The target is a phage protein from Uwajimavirus PLgW1.

Target sequence: MKKITIENFNGQTVIMARKIISMTDTILTYEPKHETRGAIAIDNNVKVIIEDYEEKRDWFVVCVKSSGFIYAVNEHQFFAQHHVKLLSQPMTETEAKKLVEQLDRTLDVY

Starting binder: SDPEFERLIEEVLKRLYKMYEAYKEAVEQGEDAKEELKKLLDAVEEYQEEAIEEFREKGFSEDQIEELKEVFDLAKEFMRVRLKAL

The predicted pose of the binder on its target:
């Protein structure tokens, strides 16, 4: 995972990317967390900072006991409720949301 | 539903989260993560015993006491999956 920070006189823009595709003098092309390609205009007045980034593993997938509804929570959200059961190990936000999608497809057979 | 029971469950959840946050702070200050998490689990067990006694003294039903136990079981499950990851 890459953290892309783009700074100018007015502030910063932060983008999370799976990888950098290319960078020219005027454009940065990247692969966002989703499958769609991303591009950002850059120029001589823009500072671009690219760092390796490791997402925290503080997300979980839970299931509402009464309905079977499945969703992702962080640690704070987990302790704000008690009507769920835990379905996963600690994982990243991205992994948790992907697991929810996978489990919904499997459970939606009817 | 019983508003007083739900209010007390919310207080239990808040205290469990504070206990978990205290564990995280201890590890940030250099304490051993496995040892501190095991201490947290022991503290949660003690708190569960105290909370069950308190809820029974307040006259809550056995179904409500079972729901309280499920709150603690969920919190302990959370902490045990963390311990396995260490």
């Amino acid at each position: 995972m890459k953290k892309i920070t783009i700074e100018n006189f007015n502030g910063q823009t932060v983008i999370m990317a799976r990888k950098i595709i290319s960078m020219t003098d005027t454009i940065l092309t990247y692969e966002p967390k989703h499958e769609t390609r991303g591009a950002i205009a850059i120029d001589n007045n823009v500072k671009v900072i690219i760092e390796d980034y490791e997402e925290k593993r503080d997300w979980f997938v839970v299931c509402v006991k009464s309905s079977g509804f499945i969703y992702a929570v962080n640690e704070h959200q987990f302790f704000a409720q008690h009507h769920v059961k835990l379905l996963s190990q600690p994982m990243t936000e991205t992994e948790a949301k992907k697991l929810v999608e996978q489990l919904d497809r499997t459970l939606d057979v009817y | 539903s019983d508003p007083e029971f739900e209010r007390l469950i919310e207080e239990v959840l808040k205290r469990l989260y504070k206990m978990y946050e205290a564990y995280k702070e201890a590890v940030e200050q250099g304490e051993d993560a496995k040892e501190e998490l095991k201490k947290l689990l022991d503290a949660v067990e003690e708190y569960q015993e105290e909370a069950i006694e308190e809820f029974r003294e307040k006259g809550f039903s056995e179904d409500q006491i079972e729901e309280l136990k499920e709150v603690f079981d969920l919190a302990k499950e959370f902490m045990r999956v963390r311990l396995k990851a260490l």

Every structure and effect here is computed, and none is measured.

## Round 1: L13Y, K24I, F78L, R82E

In the starting binder, Leu13 touches target Gln81 and His82, while Lys24 and Arg82 form salt bridges with target Glu75. The binder's Phe78 sits against target Phe60, Glu75, Phe78 and Phe79.

With these substitutions included, the binder is predicted to fall far short of the starting design. No reliable pose emerges. Removing both positive charges and placing an acid near target Glu75 is a plausible cause.

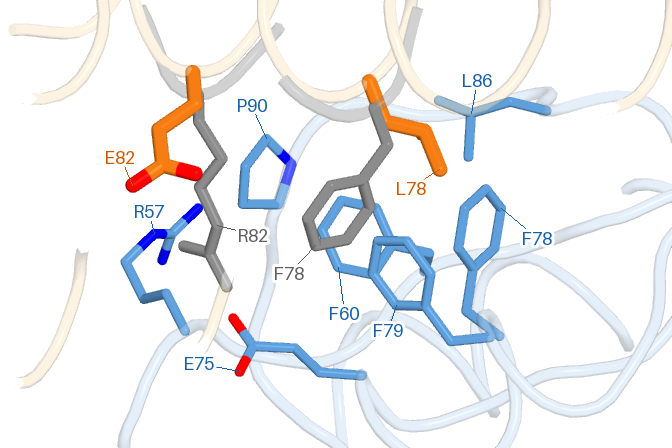
F78L and R82E overlaid on the earlier pose, with old side chains gray, new ones orange, and target residues, including Glu75 and Phe79, blue. The close-ups each come from a single predicted structure, whose polar contacts are dashed; some don't hold up in repeat predictions, and the text doesn't count them.

## Round 2: Y20F, E77P

Binder Tyr20, on helix 1, hydrogen-bonds to target Glu75 and leans on target Phe79. Binder Glu77, on helix 3, touches target Leu86.

Relative to the running best, the pair seems to strongly disfavor complex formation, and the modelled placement is uncertain. Phenylalanine lacks the bonding hydroxyl and proline disrupts helices, so either could be responsible.

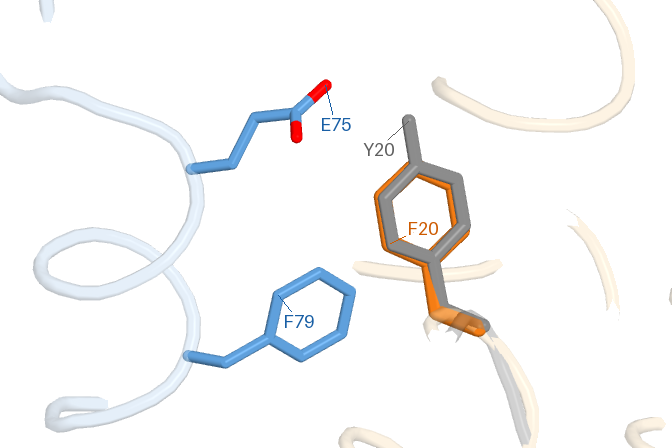
Y20F overlaid on the earlier pose, beside target Glu75 and Phe79.

## Round 3: Y20N, R82H

Binder Tyr20 and Arg82 both engage target Glu75. The arginine also reaches the target's Pro90 and Arg57 backbone.

With the running best as the baseline, these substitutions sharply lower predicted affinity. The complex is unresolved, perhaps because both shorter side chains fall short of target Glu75.

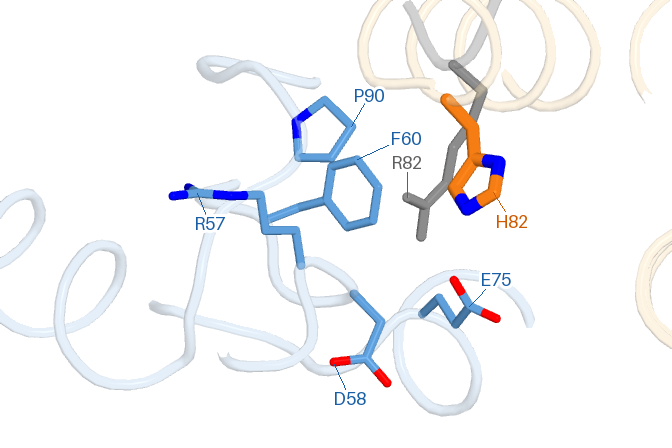
R82H with target Arg57, Glu75 and Pro90.

## Round 4: E10K, R56K

Neither binder Glu10, on helix 1, nor binder Arg56, on helix 2, steadily touches the target.

The substitutions leave predicted affinity about the same and are not kept. Binder Val81 picks up target Gln89, but neither lysine makes a lasting contact, which probably explains the tolerance.

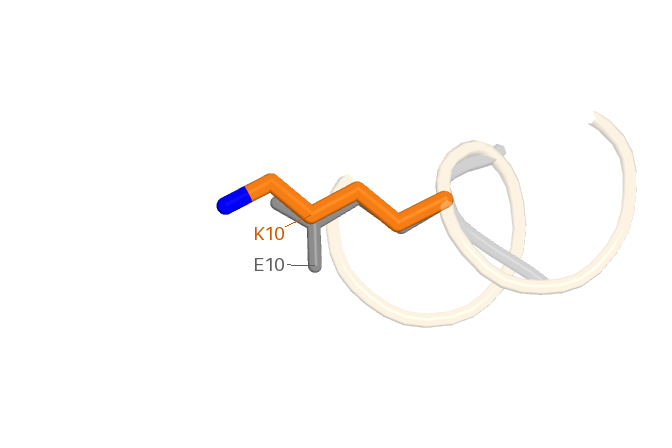
E10K, with no target residue near enough to draw.

## Round 5: E67D, F78L

On helix 3, binder Glu67 touches target His82. Binder Phe78 meets the target's Glu75 and its aromatic patch of Phe60, Phe78 and Phe79.

The pair is evaluated for its effect on binding, and the computed call is favorable, making this the running best. Binder Asp67 has no lasting contact, Leu78 keeps the aromatic patch without touching target Glu75, and binder Met79 now reaches target Phe79. Leucine may fit the patch more comfortably, though the gain cannot be assigned to either substitution alone.

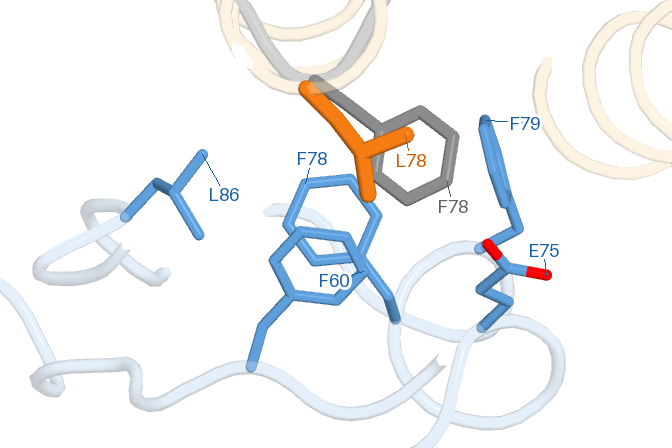
F78L against target Phe60, Glu75, Phe78 and Phe79.

## Round 6: E10S, A85S

Binder Glu10 has no steady partner, and binder Ala85 only grazes target Gln89.

What these substitutions produce is essentially unaltered predicted binding, so the running best stands. Binder Ser10 remains free, and binder Ser85 meets target Pro90, apparently too peripheral a contact to matter.

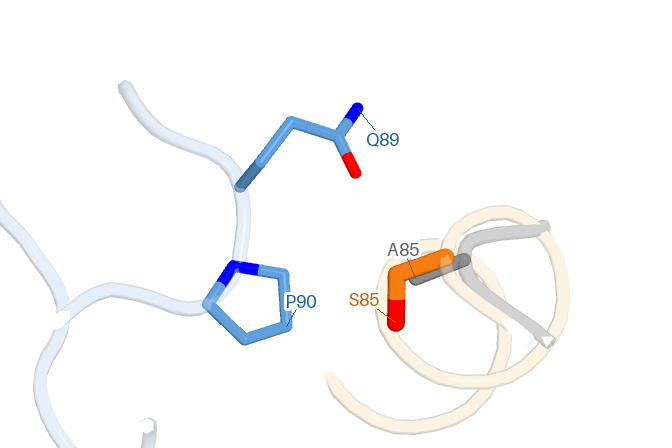
A85S near target Gln89 and Pro90.

## Round 7: L13I, Y20R, L74V, V81I

Binder Leu13 rests on target Gln81 and His82, and binder Tyr20 on target Glu75 and Phe79. On helix 3, Leu74 covers target Phe78, His82 and Val84, and Val81 touches target Leu86.

As long as this set is included, the binder is expected to underperform the running best badly. No dependable pose results. The β-branched replacements may fit the helices poorly, and arginine, though complementary to target Glu75, gives up the aromatic ring.

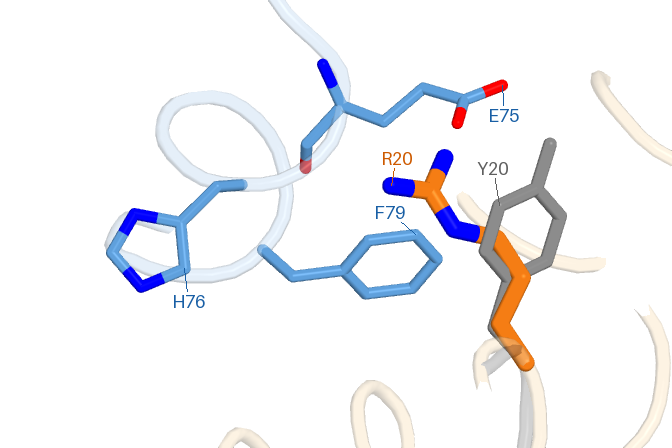
Y20R overlaid on the earlier pose, near target Glu75, His76 and Phe79.

## Round 8: L13K, L74Y, E77S, A85S

The binder's Leu13 touches target Gln81 and His82, and its Leu74 touches target Phe78, His82 and Val84. Its Glu77 meets target Leu86, and its Ala85 brushes target Gln89.

Relative to the running best, the set is predicted to favor complex formation, and all four substitutions carry forward.

Binder Lys13 hydrogen-bonds to the backbone of target Gln81. Binder Tyr74 bonds to the backbone of target Phe78 and lies against that residue and target Gln81, Val84 and Lys85. The binder's Ser77 retains target Leu86, its Ser85 makes no steady contact, and its Ala75 gains target Phe79, while its Ile9 and Val71 leave target His82. The new backbone bonds may outweigh that lost packing, but no substitution is isolated.

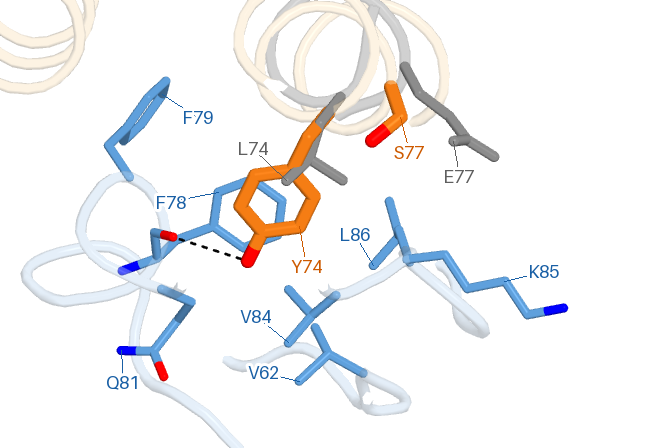
L74Y and E77S with target Phe78, Gln81, Val84, Lys85 and Leu86.

## Round 9: K13R, Y20L, Y74W, R82Y

Binder Lys13, Tyr74 and Arg82 bond to the target backbone at Gln81, Phe78 and Arg57, respectively. Binder Tyr20 and Arg82 also hold target Glu75.

Against the running best, these substitutions greatly lower predicted affinity. No trustworthy pose remains to inspect, but losing the hydroxyls at binder positions 20 and 74 along with a salt bridge could explain the drop.

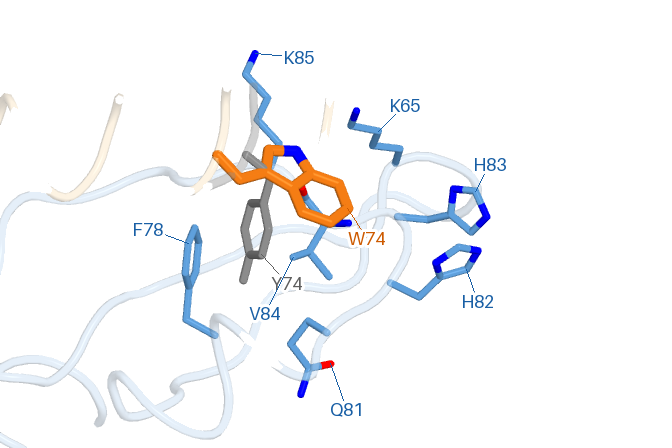
Y74W among target Phe78, Gln81, Val84 and Lys85.

## Round 10: L16Q, Y20F, S77I, L78H

Binder Leu16, Tyr20 and Leu78 all touch target Phe79, with the tyrosine also bonding to target Glu75. Binder Ser77 meets target Leu86.

The substitutions severely compromise predicted affinity, leaving the binder's placement uncertain. Glutamine and histidine bring polar groups to a greasy patch, which probably compounds the loss of the tyrosine hydroxyl.

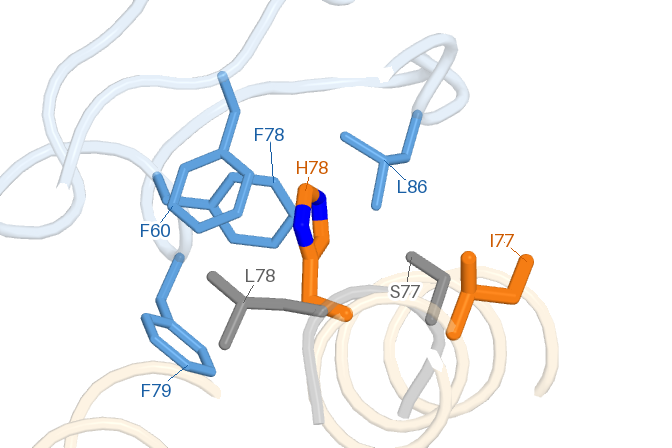
L78H and S77I overlaid on the earlier pose, with target Phe60, Phe78, Phe79 and Leu86.

## Round 11: Y74L, A75V, L78I, R82N

Along helix 3, binder Tyr74, Ala75 and Leu78 meet the aromatic patch, and binder Arg82 pairs with target Glu75.

The computed call on binding is strongly unfavorable, with no settled pose. Leucine served at binder position 74 in earlier designs, so the lost salt bridge or crowding by β-branched residues probably contributes.

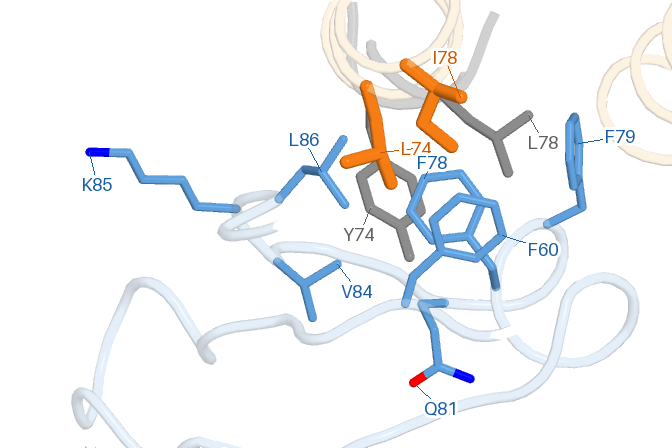
Y74L and L78I with target Phe60, Phe78, Phe79 and Val84.

## Round 12: L16I, E70D, Y74F, L78H

Binder Leu16 and Leu78 touch the aromatic patch. The binder's Glu70 forms a salt bridge with target Lys65, and its Tyr74 bonds to the backbone of target Phe78.

What this set produces is much weaker predicted binding. Yet binder Ile16 and Asp70 keep their partners, and binder Lys13 shifts its bond from target Gln81 to Ala80. Binder Phe74 adds target Val62 and Leu86 but loses the backbone bond, while binder His78 meets the patch and target Glu75. The missing hydroxyl and a polar ring among phenylalanines are the likeliest costs.

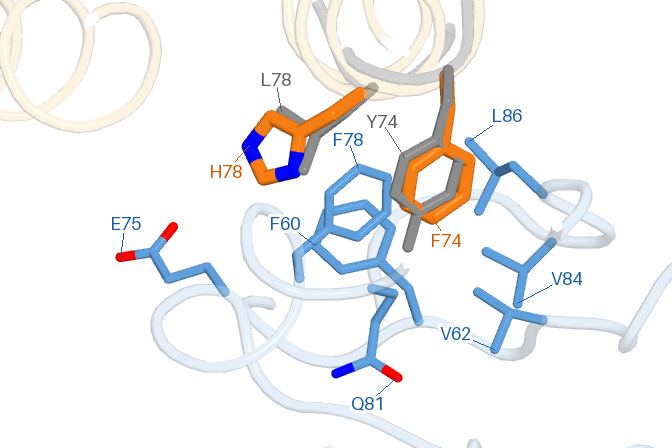
Y74F and L78H with target Phe60, Val62, Glu75 and Phe78.

## Round 13: K13H, L16P

Binder Lys13 bonds to the backbone of target Gln81, and binder Leu16 rests on target Phe79.

With this pair included, the binder is expected to trail the running best by a wide margin. No credible pose appears. Proline probably distorts helix 1, and histidine may not match lysine's reach.

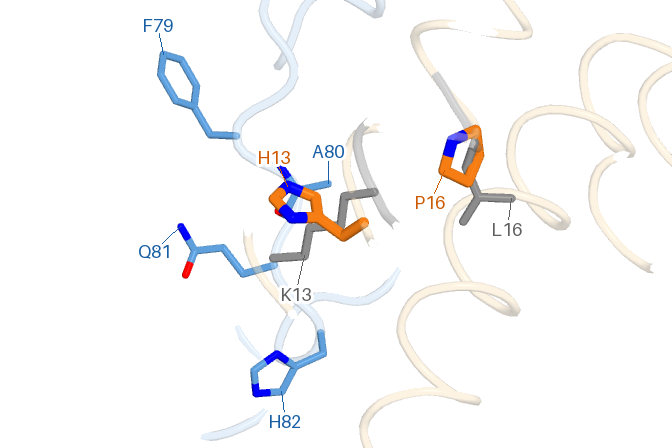
K13H and L16P beside target Phe79, Ala80, Gln81 and His82.

## Round 14: K13N, E70S

Binder Lys13 and Glu70 make polar links to target Gln81 and Lys65, respectively.

Relative to the running best, the pair seems to disfavor complex formation in the model. Binder Asn13 only skims target Phe79 and His82, binder Ser70 hardly reaches target Lys65, and binder Tyr17 loses target His76. Both replacements appear too short to sustain the links, and serine has no charge to offer.

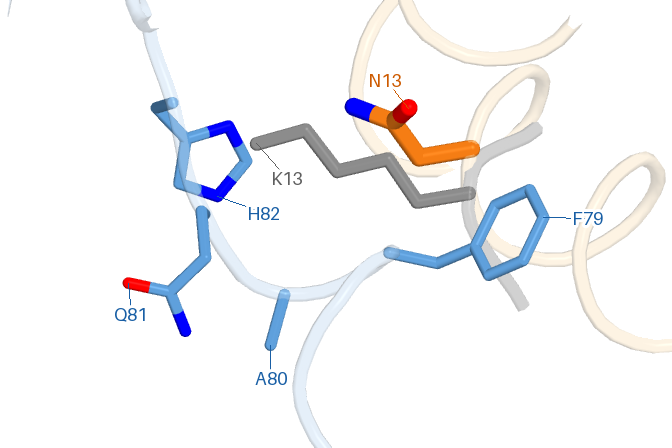
K13N near target Phe79, Gln81 and His82.

## Round 15: Y17K, Y74N

Binder Tyr17 lies against target His76 and Phe79. Binder Tyr74 spans target Phe78, Gln81, Val84 and Lys85.

With the running best as the baseline, the pair steeply lowers predicted affinity. Binder Lys17 keeps only target Phe79, and binder Ser77 loses target Leu86. Binder Asn74 touches target Phe78 and bonds to the backbone of target Val84, which apparently cannot make up for the packing of two rings.

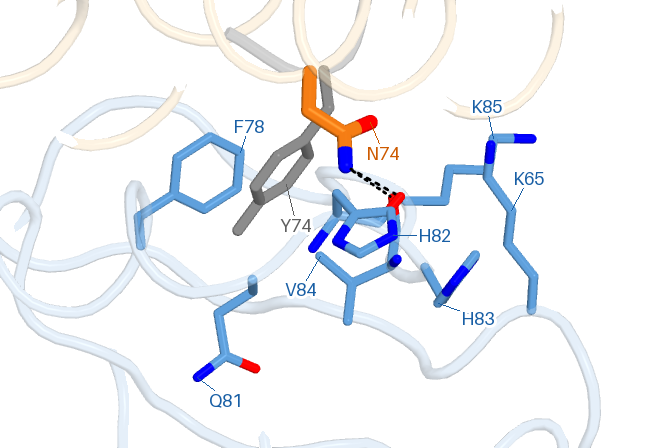
Y74N with target Phe78, Gln81, Val84 and Lys85.

## Round 16: K13L, Y20E, A75V, V81P

Binder Lys13 and Tyr20 bond to target Gln81 and Glu75, respectively. The binder's Ala75 touches target Phe79, and its Val81 meets target Leu86, Gln89 and Pro90.

These substitutions heavily compromise predicted affinity, and no reliable complex emerges. Glutamate may repel target Glu75, while proline likely disturbs helix 3.

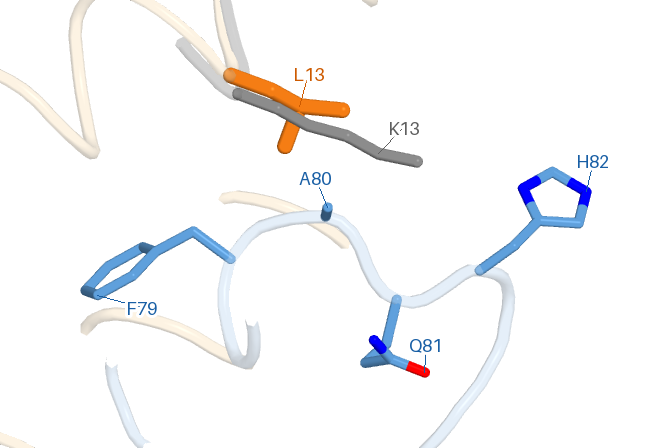
K13L overlaid on the earlier pose, near target Gln81 and His82.

## Overall result

The best design comes from round 8 and carries L13K, E67D, L74Y, E77S, F78L and A85S. It is predicted to bind far better than the start, with a confidently modelled interface.

Final binder: SDPEFERLIEEVKKRLYKMYEAYKEAVEQGEDAKEELKKLLDAVEEYQEEAIEEFREKGFSEDQIEDLKEVFDYAKSLMRVRLKSL

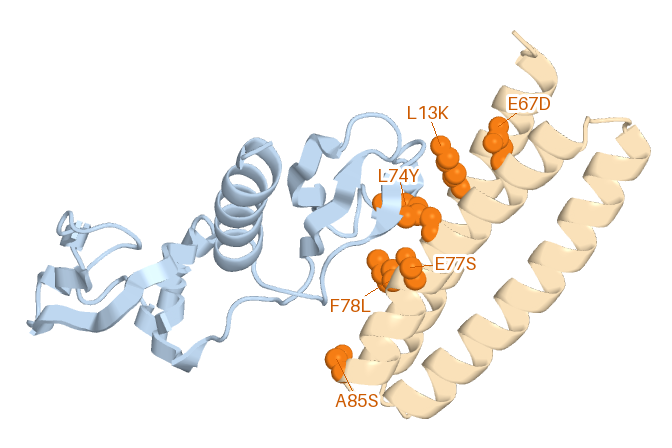
The final complex, with the target pale blue, the binder pale orange and side chains that differ from the start as orange spheres.

The predictions favor a binder whose helices 1 and 3 cover the target's phenylalanine patch with nonpolar and aromatic side chains: binder Leu16, Tyr17, Tyr20, Ala75, Leu78 and Met79. Beside them, binder Ser77 and Val81 rest on target Leu86.

Around that core, they favor polar groups with reach. Binder Tyr74 combines ring packing with a backbone hydrogen bond, and binder Lys13 also reaches the target backbone. Binder Tyr20, Lys24 and Arg82 engage target Glu75, and binder Glu70 pairs with target Lys65.

They disfavor prolines in the contacting helices, acids near target Glu75, histidine at binder position 78, and replacing binder Tyr20 or Arg82. Every round combines substitutions, so each of these preferences remains an inference.